A nanobody against N-(5'-phosphoribosyl)anthranilate isomerase

The starting design is a 120-residue nanobody that sits against a mostly helical face of its target, N-(5'-phosphoribosyl)anthranilate isomerase from Rhodobacterales, possibly a single domain of it.

Starting design: EVQLVESGGGLVQAGGSLRLSCAASGFTISSASGYWYRQAPGKEREWVAAIIKNGGTLYADSVKGRFTISRDNSKNTVYLQMNSLKPEDTAVYYCNVKELIGGWDRPSYWGQGTQVTVSS

Target: MCKAGGMKDMPLPISPDRWLGHLFASRAAASGGVVRRSTRDIERIVGRERFLAELDRRGFRAVENAGQIIVFCNRDAVRILR

Co-folded model of the target and the binder:
Amino acid sequence: MCKAGGMKDMPLPISPDRWLGHLFASRAAASGGVVRRSTRDIERIVGRERFLAELDRRGFRAVENAGQIIVFCNRDAVRILR
Amino acid sequence: EVQLVESGGGLVQAGGSLRLSCAASGFTISSASGYWYRQAPGKEREWVAAIIKNGGTLYADSVKGRFTISRDNSKNTVYLQMNSLKPEDTAVYYCNVKELIGGWDRPSYWGQGTQVTVSS
Repeated sequence: MCKAGGMKDMPLPISPDRWLGHLFASRAAASGGVVRRSTRDIERIVGRERFLAELDRRGFRAVENAGQIIVFCNRDAVRILR
Repeated sequence: EVQLVESGGGLVQAGGSLRLSCAASGFTISSASGYWYRQAPGKEREWVAAIIKNGGTLYADSVKGRFTISRDNSKNTVYLQMNSLKPEDTAVYYCNVKELIGGWDRPSYWGQGTQVTVSS
């Protein structure tokens, strides 16, 4: 029996810990590179405080610009040029 | 005006326990995240544990299962219970609190540190 409304019952929201694990296991992150995510997605899925605590745990720096958060997945300082 | 005062450090035998306290004044810790860092001689300061506003906790792998961070809002104090101490836990332990004030701004405050020495 097919239901018209049975298209995509969405998966349950991913947990903050799982989302963060997936983000930082990516090849870019694992190699010390840069990852970028929507500020709104981070706030909705993880929350600001948990996200910042994760950055502190990893020693990563991040910047927010125009609704995006850019994370430098290494422990080096970030110099803002302008 | 914001002050963090650590206490509870000292000399302890390996396998022993200590409880560190970080008493805050000039702001309310229930609206902030509490952190512990440590620095051994000749080494970089390393992150140890965090307790976020909602009570969630995070630990460095090297201390997981042995250390417990907690908070008593009525005393405006963050704690670090350290059990099963090892000589490699020897360090100055620093309390750090971070506020989340509007948007993504988070002022950060540090205590002066308390020495923990674990003898074999």

Numbering runs sequentially along each chain, without an antibody scheme. In the binder's CDR1 loop, Ser33 and Tyr35 hydrogen-bond to target Glu49 and Asp56, respectively. Framework Trp47 rests against target Asp56 and Arg57, while CDR2 covers target Glu49, Arg50 and Ala53. From CDR3, Leu100 meets target Glu49, Gly103 and Trp104 lie by target Arg48, and Arg106 pairs with target Asp56.

All structures and effects on binding here are computed, so they are plausible guesses rather than measurements. Each candidate is made from the current lead, initially the starting design.

Are Ser33 to Asn and Ile52 to Val together likely to reinforce the interaction?

Result: No, they likely undermine it. Asn33 hydrogen-bonds to the backbone of target Glu49, and Val52 still meets target Glu49 and Arg50. However, the pose shifts, and binder Lys53 and Gly103 lose their backbone hydrogen bonds to the target, which may explain the decline.

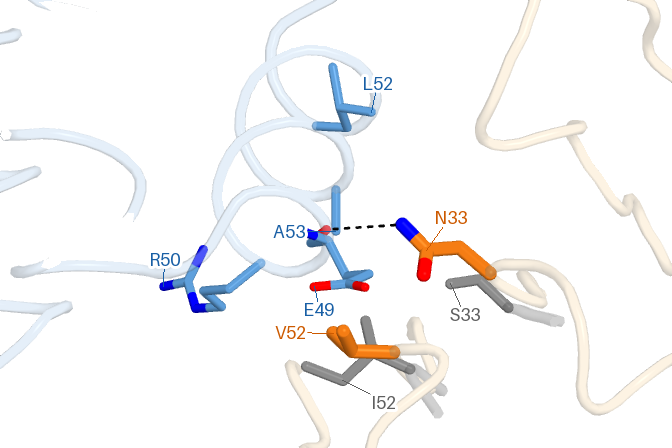
Ser33 to Asn and Ile52 to Val, with old side chains gray, new ones orange, and target Glu49, Arg50, Leu52 and Ala53 blue. In every panel, a dashed line is a polar contact in that particular model; the discussion ignores those that don't recur across predictions.

What does Ile52 to Tyr do to predicted affinity?

Result: It reduces it sharply. Isoleucine lies against target Glu49 and Arg50, whereas with tyrosine the binder cannot be placed reliably. The ring is probably too bulky this close to the helix.

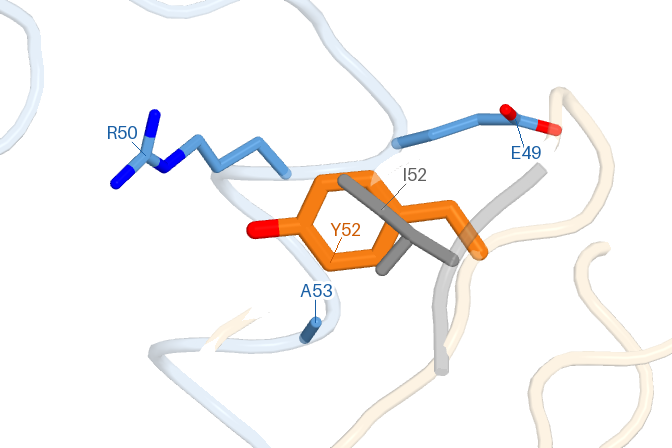
Ile52 to Tyr, beside target Glu49, Arg50 and Ala53.

Is a candidate with only Ile52 to Val at least as good as the current lead?

Result: No, it is predicted to fall far short. Valine is just one carbon smaller than the isoleucine touching target Glu49 and Arg50, yet no dependable pose emerges. Together with tyrosine, this suggests a need for an exact fit. Why valine does less harm alongside Asn33 is unclear.

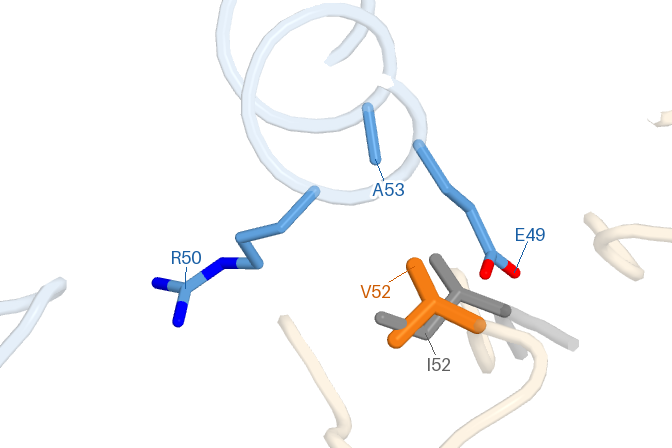
Ile52 to Val, beside target Glu49, Arg50 and Ala53.

If built, would the Asn54 to Asp candidate outbind the current lead?

Result: Probably not; they are predicted to be about even. Asparagine only grazes target Glu49 and aspartate makes no lasting contact, so little seems to be at stake. The swap is dropped.

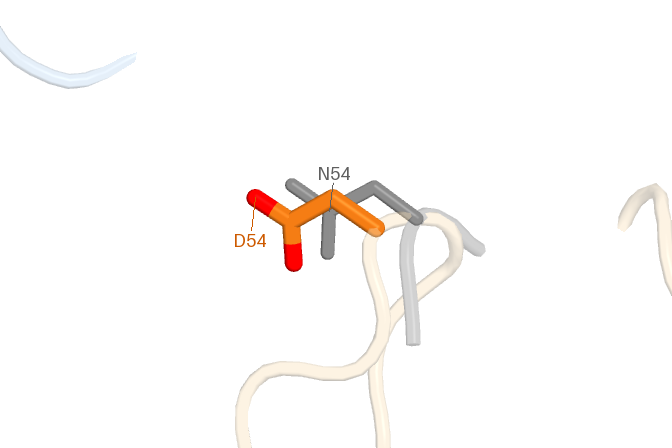
Asn54 to Asp, with no target residue close enough to draw.

Is the interaction likely to be strengthened by Asn54 to Gly with Glu99 to Lys?

Result: Yes, it is predicted to be stronger, and this candidate becomes the current lead. Neither new residue holds the target. Elsewhere, binder Ile52 reaches target Ala53, Leu100 reaches target Leu52, and Trp104 hydrogen-bonds to target Glu64, although Trp47 leaves target Asp56 and Lys53 loses its backbone bond to target Glu49. Glycine's flexibility or the charge reversal may let the loops settle better, but their effects cannot be separated.

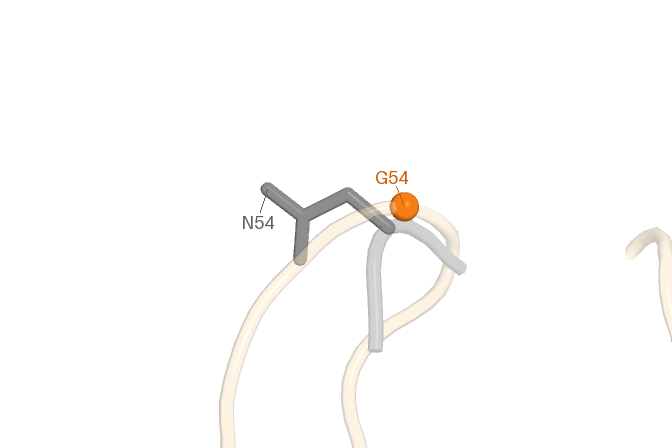
Asn54 to Gly, with no target residue close enough to draw.

How do Leu58 to Pro and Arg106 to Val affect expected affinity?

Result: They lower it greatly, leaving the pose uncertain. In the lead, Leu58 covers target Arg50 and Ala53, while Arg106 lies along target Leu52 and forms a salt bridge with Asp56. Valine cannot supply that charge and proline may distort the backbone; either could be responsible.

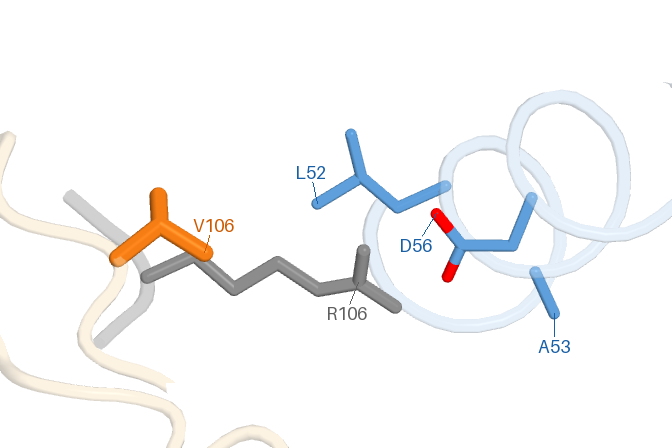
Arg106 to Val, laid onto the earlier design's pose, with target Leu52, Ala53 and Asp56.

Does Ser33 to Asp with Leu100 to Phe clear the bar set by the current lead?

Result: No, the prediction falls far below it, with no trustworthy pose. Aspartate would put a negative charge where serine bonds to the negative target Glu49. Phenylalanine may also crowd the space leucine fills against target Arg48, Glu49 and Leu52.

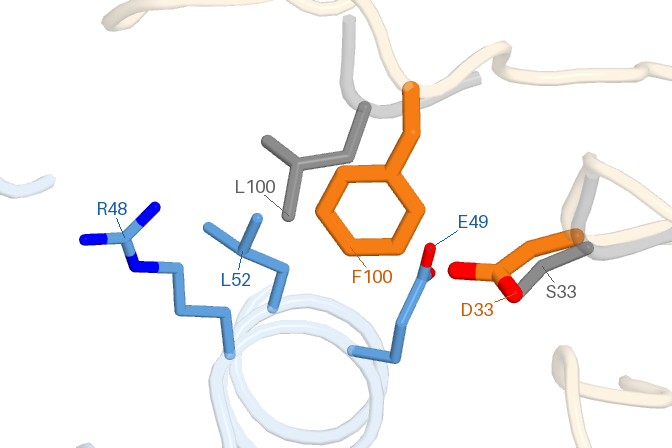
Ser33 to Asp and Leu100 to Phe, laid onto the earlier design's pose, with target Arg48, Glu49 and Leu52.

Would a nanobody made with Ser33 to Leu beat the current lead?

Result: Probably not; it is expected to bind far less well. Leucine touches target Glu49 and Leu52 but cannot make serine's hydrogen bond to Glu49. Despite gains elsewhere, including a salt bridge from binder Glu44 to target Arg75, binder Leu100 loses target Arg48 and Leu52. A small polar residue appears to suit this spot.

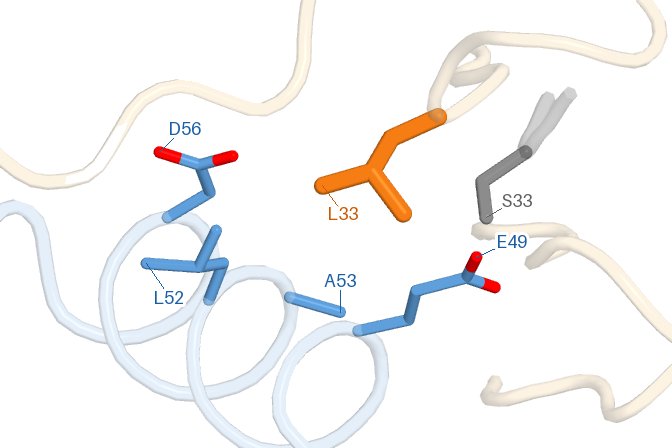
Ser33 to Leu, near target Glu49, Leu52, Ala53 and Asp56.

Are Lys98 to Gly and Gly103 to Arg likely to reinforce binding?

Result: No, they are predicted to weaken it severely. Gly98 gives up lysine's contact with target Asp56. Arg103 keeps the backbone bond to target Arg48 and adds a salt bridge to target Glu43, but brings its positive charge close to Arg48. That repulsion, or a loop loosened by Gly98, may outweigh the new bridge.

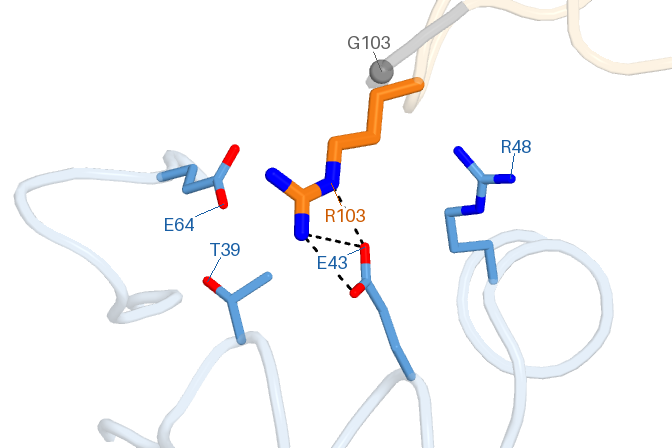
Gly103 to Arg, among target Thr39, Glu43, Arg48 and Glu64.

What happens to modelled affinity with Lys53 to Arg and Leu100 to Val?

Result: It stays about the same, and the lead stands. Arg53 loses lysine's contact with target Glu49, while Val100 keeps Glu49 but no longer reaches target Arg48 or Leu52. Binder Ser33 also loses its hydrogen bond. A new salt bridge from binder Arg106 to target Glu49 may compensate.

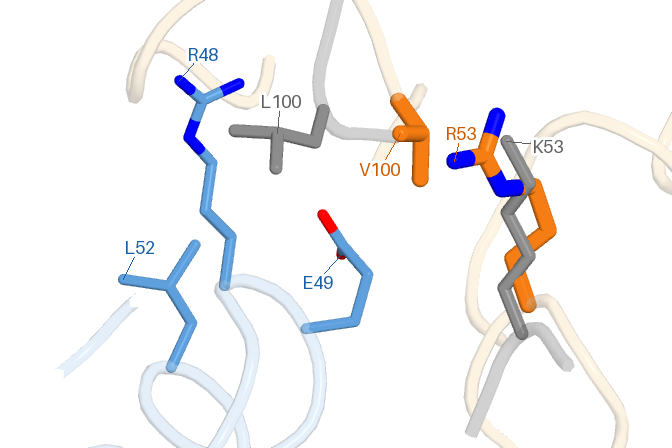
Lys53 to Arg and Leu100 to Val, with target Arg48, Glu49 and Leu52.

Can Ser33 to Gln with Ile52 to Pro at least match the current lead?

Result: No, it is computed to be far worse, and its placement is unreliable. Both original residues contact target Glu49, with Ile52 also spanning target Arg50 and Ala53. Glutamine may be too long to replace serine, and proline probably cannot reproduce isoleucine's fit.

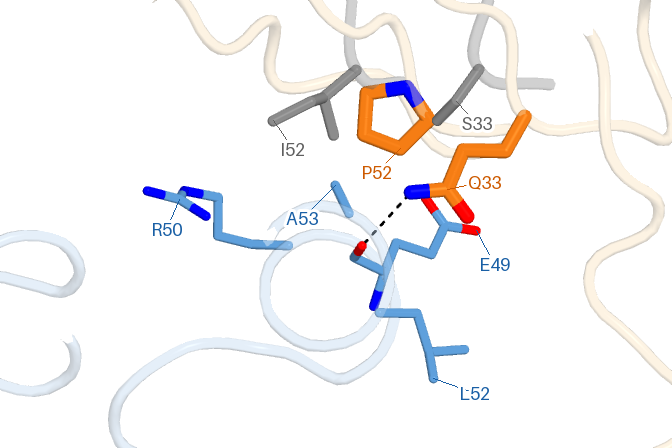
Ser33 to Gln and Ile52 to Pro, with target Glu49, Arg50, Leu52 and Ala53.

Assuming Trp104 to Thr were built, would it bind better than the current lead?

Result: Probably not; it is predicted to trail by a wide margin. Tryptophan nestles among target Thr39, Glu43, Arg48, Phe51, Leu52 and Ile69 and hydrogen-bonds to Glu64. Threonine keeps none of these contacts, presumably being too small to fill this partly hydrophobic pocket.

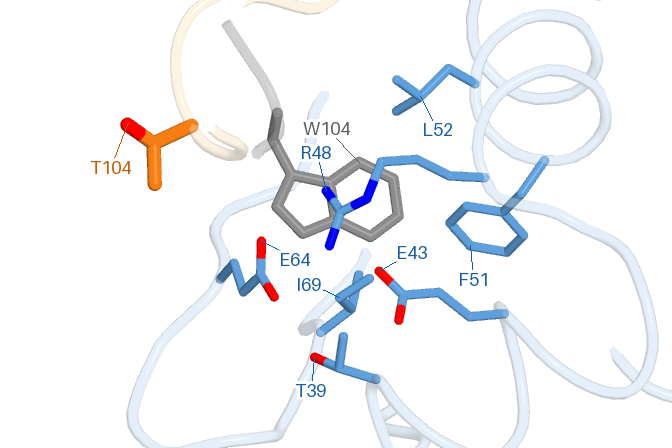
Trp104 to Thr, with target Thr39, Glu43, Arg48, Phe51, Leu52, Glu64 and Ile69.

Is Arg106 to Trp likely to tighten the interaction?

Result: No, a large loss is expected. Tryptophan still lies against target Leu52 but cannot form the salt bridge to Asp56. Binder Lys98 takes up that bridge, yet binder Ser33 and Tyr35 lose their hydrogen bonds, suggesting that the ring unsettles the surrounding polar network.

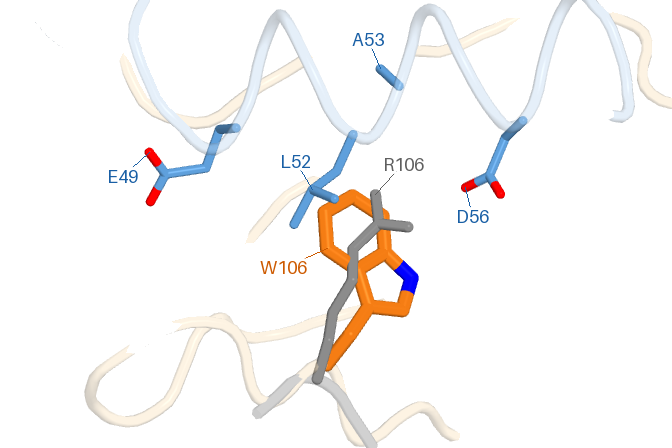
Arg106 to Trp, beside target Glu49, Leu52, Ala53 and Asp56.

What do Lys53 to Gln and Leu100 to Pro do to computed affinity?

Result: They leave it roughly unchanged and are not kept. Both new residues merely brush target Glu49, and leucine's contacts with target Arg48 and Leu52 disappear. New contacts from binder Tyr35, Trp47 and Arg106 may offset the losses. Again, binder positions 53 and 100 look tolerant.

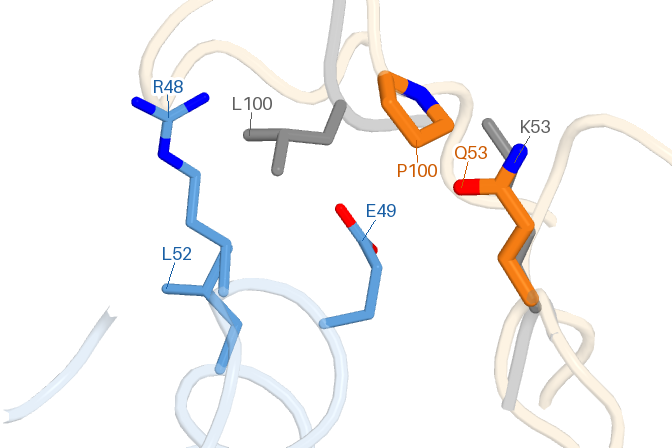
Lys53 to Gln and Leu100 to Pro, with target Arg48, Glu49 and Leu52.

Does the Trp104 to Tyr candidate measure up to the current lead?

Result: No, it is predicted to fall short. Although aromatic, tyrosine makes no persistent contact in the pocket that tryptophan occupies, so the larger double ring seems to matter. It costs less than threonine, a difference the contacts do not readily explain.

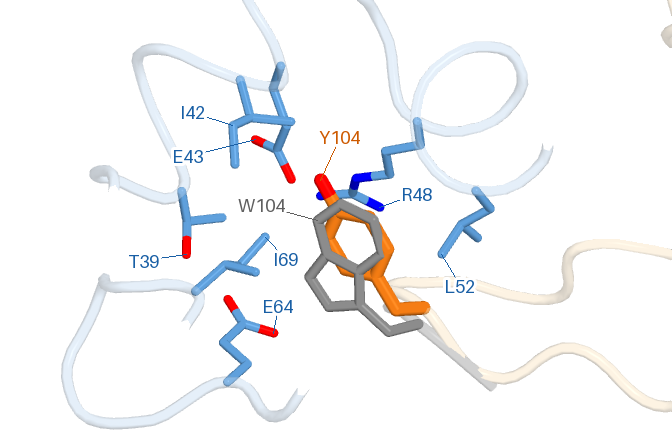
Trp104 to Tyr, with target Thr39, Ile42, Glu43, Arg48, Leu52, Glu64 and Ile69.

If made, would Gly103 to Ser with Arg106 to Tyr outperform the current lead?

Result: Probably not; its modelled binding is weaker. Ser103 preserves the backbone bond to target Arg48. Tyr106 keeps contact with target Leu52 but forfeits the salt bridge to Asp56, which again passes to binder Lys98. Losing arginine is the likelier cause, though this pair does not isolate it.

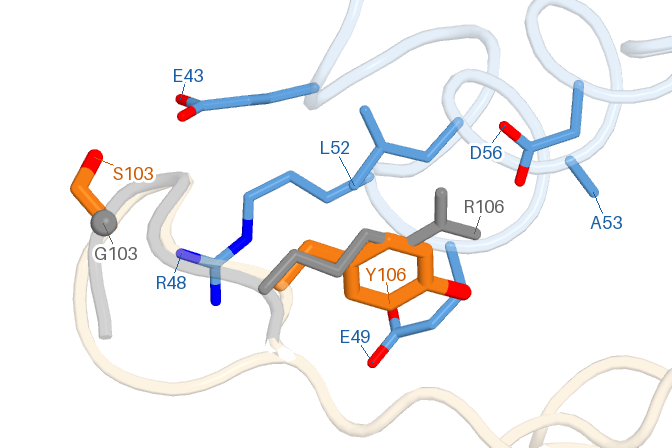
Gly103 to Ser and Arg106 to Tyr, with target residues including Arg48, Leu52 and Asp56.

Is the interaction likely to be reinforced by Pro107 to Glu?

Result: Yes, it is predicted to strengthen, and this candidate becomes the current lead. Neither residue engages the target steadily. Binder Trp47 regains target Asp56, while Lys98 eases away from it and Trp104 loses its bond to target Glu64. These contacts do not explain the gain; removing proline may relax CDR3.

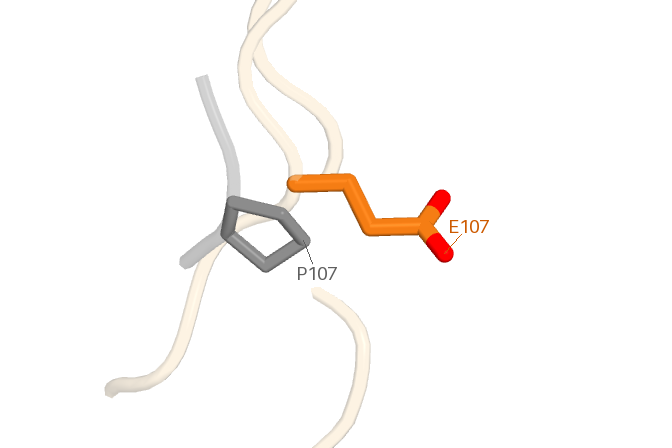
Pro107 to Glu, with no target residue close enough to draw.

How does predicted affinity respond to Lys98 to Arg with Gly103 to Ser?

Result: It hardly moves, so the lead is retained. Arg98 turns a glancing contact with target Asp56 into a salt bridge, while binder Trp47 loses its contact there. Ser103 keeps the backbone bond to target Arg48. Another bridge may add little when binder Arg106 already pairs with that aspartate.

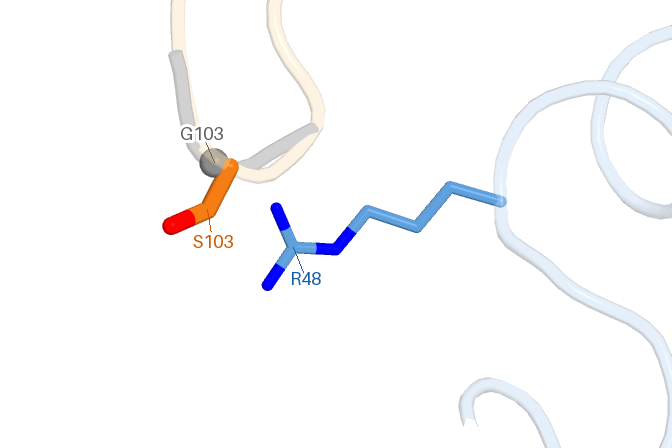
Gly103 to Ser, beside target Arg48.

Does Trp104 to Glu give a binder at least equal to the current lead?

Result: No, it is expected to fall far short. Glutamate only skims target Arg48 and Glu64, abandoning tryptophan's contacts with the hydrophobic target Phe51, Leu52 and Ile69. A negative charge is probably also unwelcome near target Glu43 and Glu64.

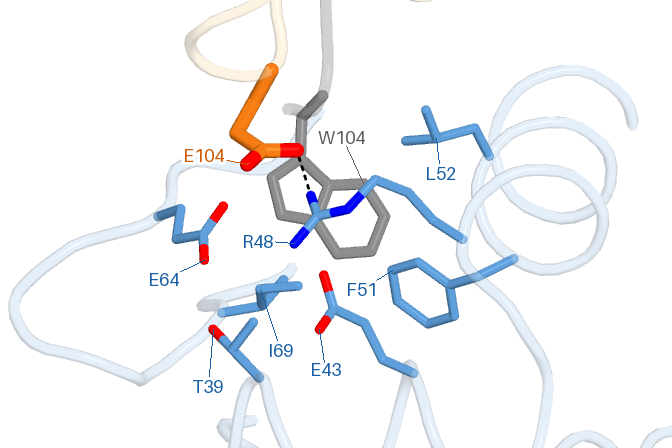
Trp104 to Glu, with target Thr39, Glu43, Arg48, Phe51, Leu52, Glu64 and Ile69.

The best design overall carries Asn54 to Gly, Glu99 to Lys and Pro107 to Glu. It is predicted to bind far better than the start, with a confidently modelled interface.

Final design: EVQLVESGGGLVQAGGSLRLSCAASGFTISSASGYWYRQAPGKEREWVAAIIKGGGTLYADSVKGRFTISRDNSKNTVYLQMNSLKPEDTAVYYCNVKKLIGGWDRESYWGQGTQVTVSS

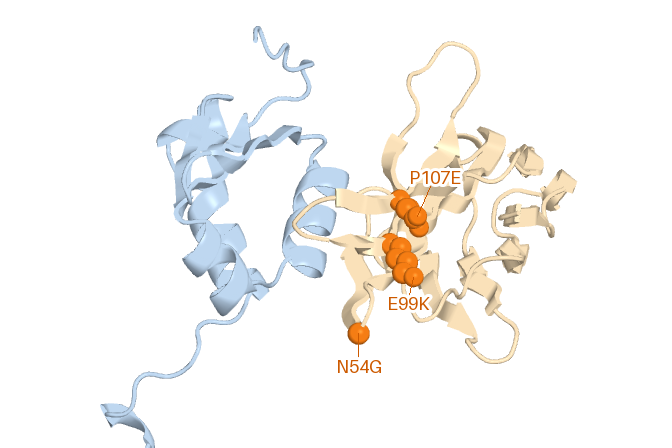
The whole final complex, with the target pale blue, the binder pale orange and side chains that differ from the start as orange spheres.

The predictions favor a binder with tryptophan at 104 to fill the pocket by target Phe51, Leu52 and Ile69, arginine at 106 to pair with target Asp56, isoleucine at 52 to fit the helix, and a small polar serine at 33 facing target Glu49. Binder Tyr35, Trp47 and Leu58 and the backbone at 103 add to the interface, though none is tested alone. Binder positions 53 and 100 accept some variation, and the gains come from loop positions with little or no target contact.

The predictions argue against replacing Trp104 with smaller or acidic residues, trading Arg106 for a neutral side chain, resizing Ile52, or enlarging Ser33. They also give no reason to pursue extra salt bridges at the expense of the existing fit.